The target is the Asp23/Gls24 family envelope stress response protein from Rhizobium.

Target sequence: MTITAETSSVPGFVAELVRAANEVDRLTAGEIESLLLRAMTPVRDLREQAGIPGSGTERDAIVRLDVAAKGVVRFSHANVSAILREAADMVRTLRIVVDSGTVVSLKSSGSSSSDRS

Starting binder sequence: GTEEELEELEDILKETISFILEEKEKIKDLIPKEESPFLNYVKQREVIRKRFKEYAKGMPPKREEKALRNFNLAFMLATEMEGLNLTLTAKPPQ

Structure prediction before any mutation:
Amino acid sequence: MTITAETSSVPGFVAELVRAANEVDRLTAGEIESLLLRAMTPVRDLREQAGIPGSGTERDAIVRLDVAAKGVVRFSHANVSAILREAADMVRTLRIVVDSGTVVSLKSSGSSSSDRS
Amino acid sequence: GTEEELEELEDILKETISFILEEKEKIKDLIPKEESPFLNYVKQREVIRKRFKEYAKGMPPKREEKALRNFNLAFMLATEMEGLNLTLTAKPPQ
């Protein structure tokens, strides 16, 4: 296992999201929107590296992030904090999968529910 | 990870995803819809996490700990699988 020497990319951004989630009262809606839009890039990139497809629907983390970013002014600070914390969790989780050297593949299958246990 | 770690991860994820998919179906009419799909996701996940914690008590302690630690990943994967008829496969990187 090799820990990357880059100090500013994914781990730094995760910390930024968590800090923002703890300090929502000190951020403007524009700053929060910017963070959520910025989260879409590592989520998309890490997902591609992990082999996880995106549906393009509400089930897709990218769509959820985009919709949340555009609607941030309508949410309570508690809800914004939960959203930022979840964005951090998404990036962290995907990074762990990628860092493990594992590719988790989601394959289409018409018979997935027919398995005998 | 090693081959053993990958097989263990895959097995735990498959069990957890199966649980989550079944619970998503049970609760889909029980939880009021939020205005944001993101908040719906978070709300649904926390409801199912509580149920999974009770379910996981039936596992050996080491497996229980690993299953709870990987719950967020399993839930993210299950959400992508919902409605797309996808199958989980964990493979070593090329």

Every structure and binding outcome here is predicted by computation, and none has been measured.

The first design makes the edit L73N in the binder's third helix, where leucine rests against the target's T93 and V97. The likely effect is that binding gets weaker. Asparagine hydrogen-bonds to T93 but no longer reaches V97, which suggests that a polar bond is a poor trade for nonpolar contact here. The starting binder remains the parent sequence.

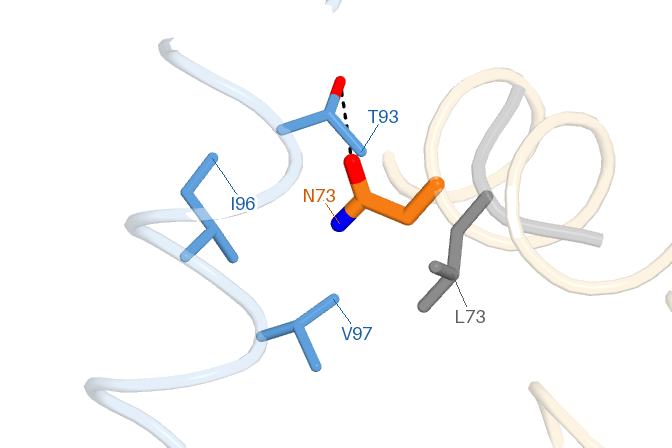
L73N beside target T93, I96 and V97, with the old side chain in gray, the new one in orange and target residues in blue. Throughout, dashed lines are the polar contacts of just the one model drawn; some don't hold up in repeat predictions, and the text doesn't count them.

In its second helix, the binder is changed by R45K, replacing an arginine that forms salt bridges with target E86 and D89. What follows is a large enhancement of predicted binding. Lysine lies against E86 and keeps that bridge while giving up D89, and binder Y41 now meets target M90. The smaller charged group may let the helix settle better, though the contacts hardly explain so large a gain. This becomes the parent sequence.

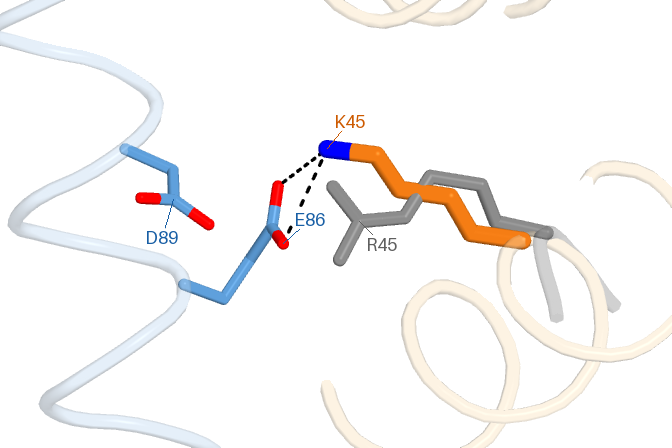
R45K with target E86 and D89.

Binder K91 pairs its backbone with target V103, while its positive charge sits near target K107. Swapping in K91T is expected to leave an about equally good binder. Threonine preserves the pairing and removes the like-charge encounter, so that repulsion probably costs little. The edit is not kept.

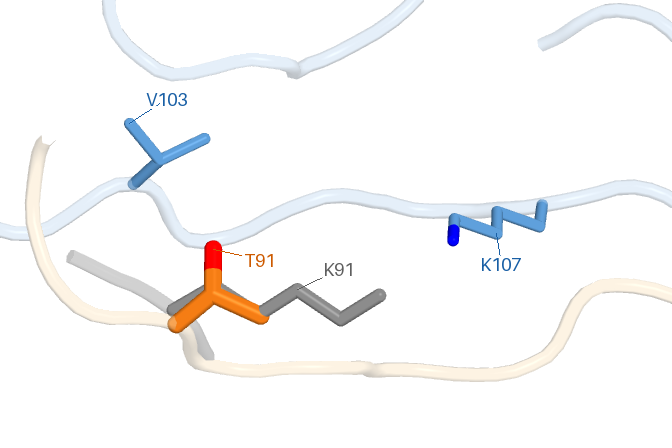
K91T with target V103 and K107.

V42K puts a long, charged side chain where the binder's valine touches target E86. Should it be adopted, the target is predicted to be held more weakly. Lysine meets target A82 instead of pairing with E86, and binder K45 no longer lies snugly against E86. A compact side chain seems to fit better, and valine stays.

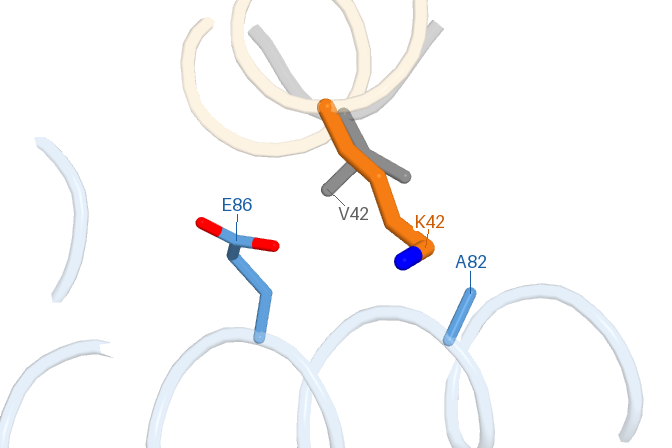
V42K with target A82 and E86.

Y41V+L73D alters both the tyrosine that contacts target R64, E86 and M90 and the leucine on target T93 and V97. Carrying both edits, the binder is modelled to attach far less firmly. Valine retains only R64, and aspartate hydrogen-bonds to T93 but loses V97. Reduced nonpolar coverage on both helices is a plausible cause, although the blame cannot be divided between the edits. Both are dropped.

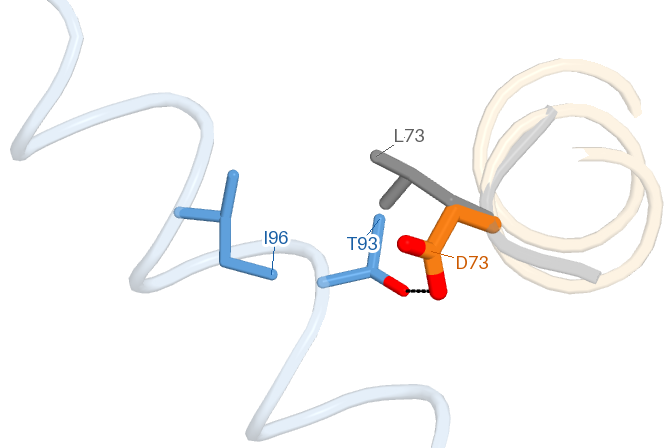
L73D with target T93 and I96, the old binder overlaid on the new pose.

E35Y changes a binder loop residue that only grazes target R74. If it is made, the binder is predicted to bind about equally well. Tyrosine leans on target R74 and F75 and hydrogen-bonds to the R74 backbone, while binder L86 loses touch with target S108. Extra contact at this edge apparently adds little, and the parent sequence stands.

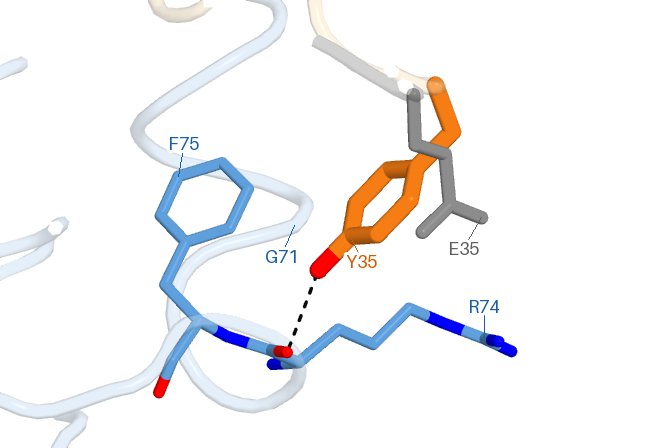
E35Y with target G71, R74 and F75.

F38S removes a ring in the binder's second helix that nestles among target R64, L65, A68, I83, E86 and M90. The likely effect is that binding gets neither stronger nor weaker. Serine touches I83 and hydrogen-bonds to the R64 backbone, and binder E80 gains hydrogen bonds to target S55. These may offset the lost packing, or the ring may contribute less than its many neighbors suggest. Serine is not carried forward.

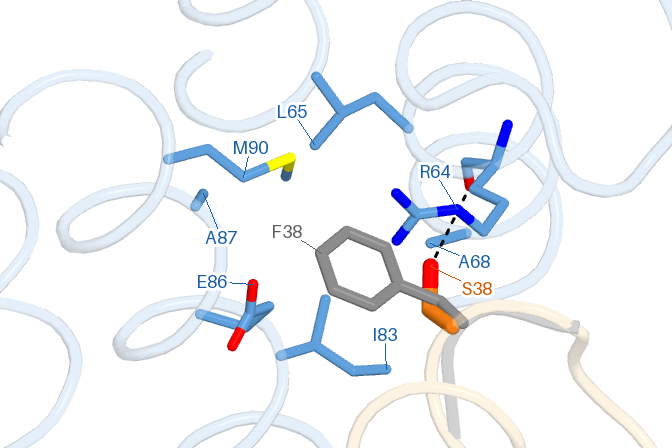
F38S among target R64, L65, A68, I83, E86 and M90.

The binder is next changed by P37K+L73S, replacing the proline against target E58, R64 and V67 and the leucine against target T93 and V97. What follows is a severe impairment of predicted binding. Lysine keeps only E58, serine keeps only T93, and binder N85 loses its backbone pairing with target S109. Either edit could be responsible, but every replacement of L73 so far has lost V97 in a poorer design. Neither is kept.

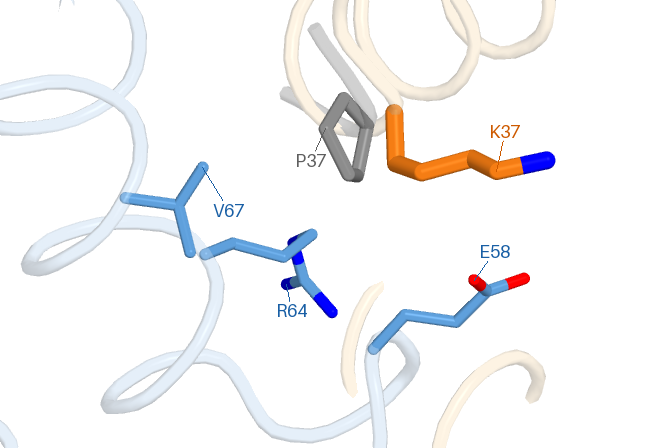
P37K with target E58, R64 and V67.

T79, in the binder's third helix, rests on target R59. Swapping in T79E is expected to leave a weaker binder. Glutamate trades that contact for a salt bridge with target R64, while binder P37 and P93 lose contact with target E58 and G101, respectively. The new pairing may shift the binder at the expense of its fit elsewhere. Threonine stays.

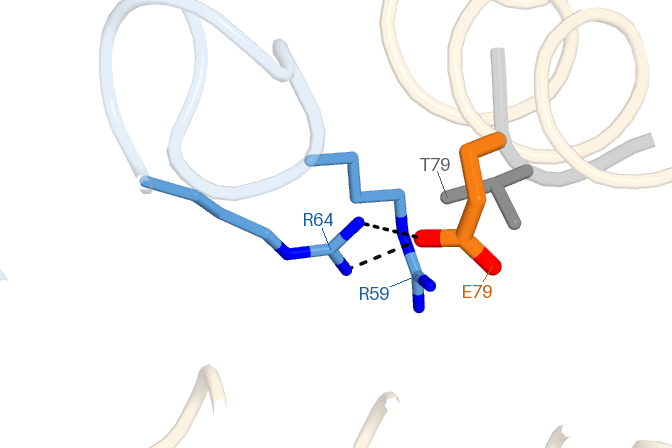
T79E with target R59 and R64.

K45E reverses the charge of the binder lysine that bridges to target E86. Should it be adopted, the target is predicted to be held about as tightly. The bridge disappears and glutamate sits near the like-charged E86, so the contacts do not explain this tolerance. It suggests that the earlier gain here owes more to removing arginine than to lysine's charge. The parent sequence keeps K45.

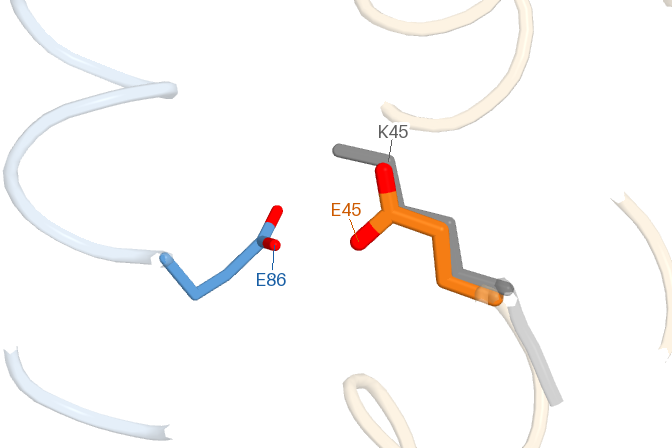
K45E with target E86.

E80Q+K91T replaces a glutamate, which bridges to target R47 but sits near the acidic D60, and the lysine paired with target V103. Carrying these edits, the binder is expected to attach with roughly equal firmness. Glutamine hydrogen-bonds to the backbone of target P53 and D60, and threonine adds a bond to the V103 backbone. Since K91T alone is neutral, the lost attraction and the relieved repulsion at position 80 may roughly cancel. The pair is set aside.

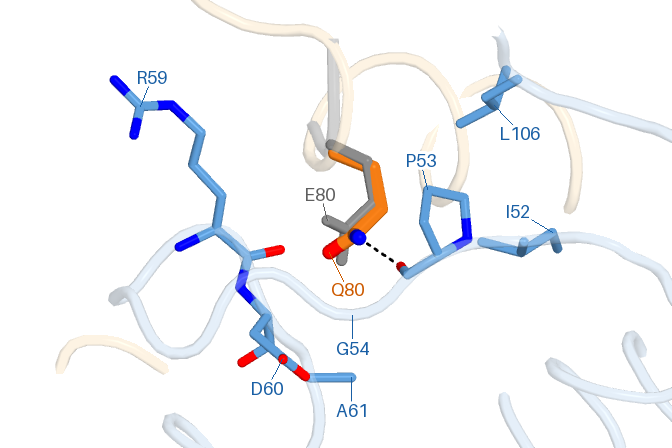
E80Q with target I52, P53, G54, R59, D60, A61 and L106.

Y41H puts a smaller ring where the binder's tyrosine spans target R64, E86 and M90. If it is made, the binder is predicted to bind worse. Histidine still touches R64 and E86, and even hydrogen-bonds to E86, but it misses M90. The larger ring probably covers this surface better, consistent with the poor design containing Y41V. Tyrosine is retained.

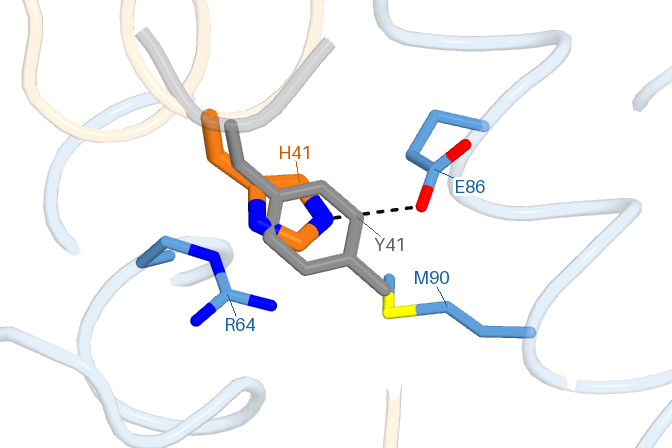
Y41H with target R64, E86 and M90.

F38Q returns to the binder phenylalanine surrounded by target R64, L65, A68, I83, E86 and M90. The likely effect is that binding gets stronger. Glutamine hydrogen-bonds to R64 and lies against R64, A68 and I83. Binder E80 also bonds to target S55, but it does so with F38S too, without a net gain. A flexible side chain with more reach than serine may suit this partly polar site better than a rigid ring. F38Q joins the parent sequence.

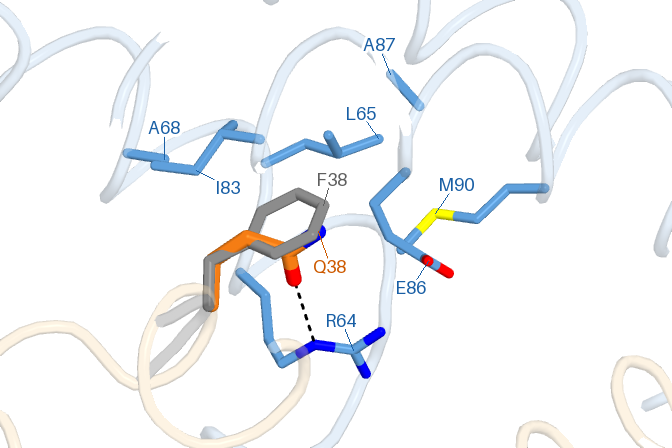
F38Q among target R64, L65, A68, I83, E86 and M90.

The binder is changed at both ends by G1P+P93R, where the glycine has no lasting target contact and the proline touches target G101 and V103. What follows is an enhancement of predicted binding. Arginine keeps those neighbors, reaches target V98 and pairs its backbone with G101, while the new P1 only brushes target S100, G101 and T102. Binder L13 also meets target V104. Unlike proline, arginine has a backbone NH to donate, which may extend the strand pairing, though neither edit is tested alone. Both enter the parent sequence.

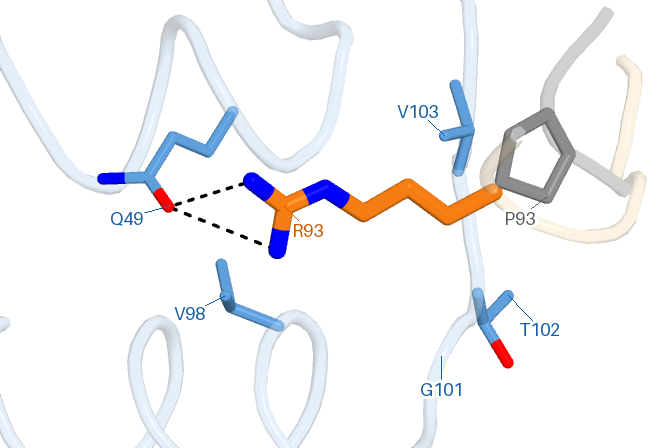
P93R with target Q49, V98, G101, T102 and V103.

Binder Q38 now hydrogen-bonds to target R64 and touches A68 and I83. Swapping in Q38M is expected to leave a comparably good binder. Methionine gives up the hydrogen bond but contacts target R64, L65, I83, E86 and M90. Length and flexibility, which both residues share, may therefore matter more than polarity. Glutamine stays.

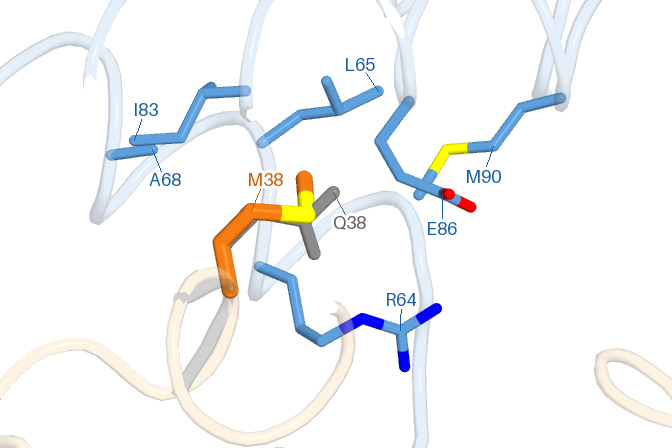
Q38M among target R64, L65, A68, I83, E86 and M90.

K91S shortens the binder strand residue whose backbone pairs with target V103. Should it be adopted, the target is predicted to be held about equally tightly. Serine maintains the pairing, as threonine does, so the backbone seems to do the work at this position. The parent sequence is unchanged.

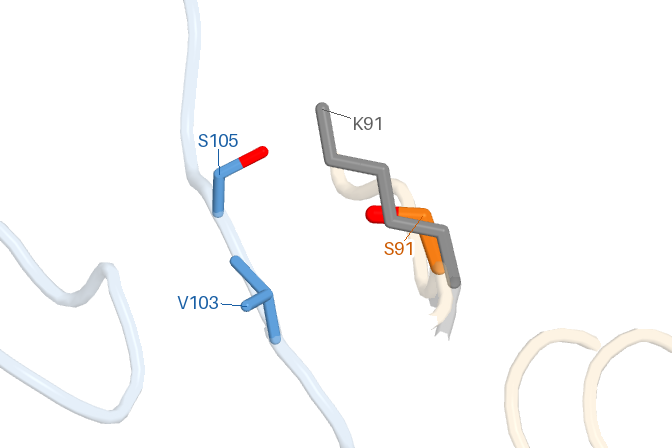
K91S with target V103 and S105.

The best design of the series is G1P+F38Q+R45K+P93R, which has a confidently modelled interface and is predicted to bind far better than the start.

Its sequence: PTEEELEELEDILKETISFILEEKEKIKDLIPKEESPQLNYVKQKEVIRKRFKEYAKGMPPKREEKALRNFNLAFMLATEMEGLNLTLTAKPRQ

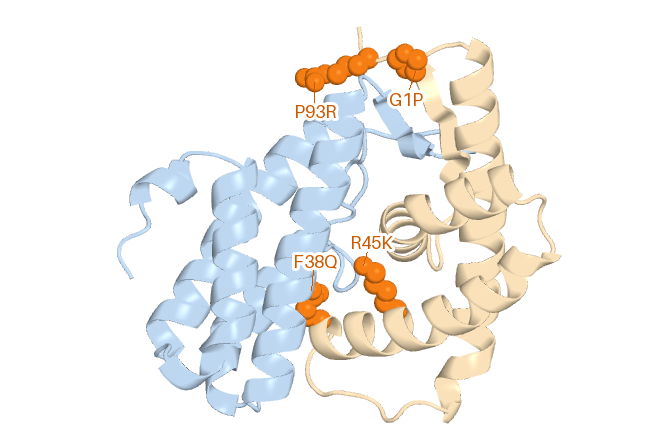
The final complex, with the target in pale blue, the binder in pale orange and the side chains changed by G1P+F38Q+R45K+P93R as orange spheres.

Against this target, the predictions favor a binder that sets its second and third helices against the target's helices and runs a strand along target V103 to S109. Binder N85, T87, T89 and K91 supply backbone pairing, while L77, L86 and L88 provide nonpolar contact around target V104 and L106. Arginine at binder position 93, tested only alongside P1, carries the pairing on to target G101.

On the binder's helices, the predictions favor leucine at 73 to reach target V97, a large aromatic ring at 41, compact valine at 42, and flexible glutamine or methionine at 38. Lysine is preferred to arginine at 45, though its positive charge appears dispensable. Elsewhere, positions 35 and 91 tolerate the changes tried. The edits to avoid are polar residues at 73, smaller side chains at 41, lysine at 42 and glutamate at 79. Several of these add a hydrogen bond or salt bridge, yet still lose existing packing and weaken predicted binding.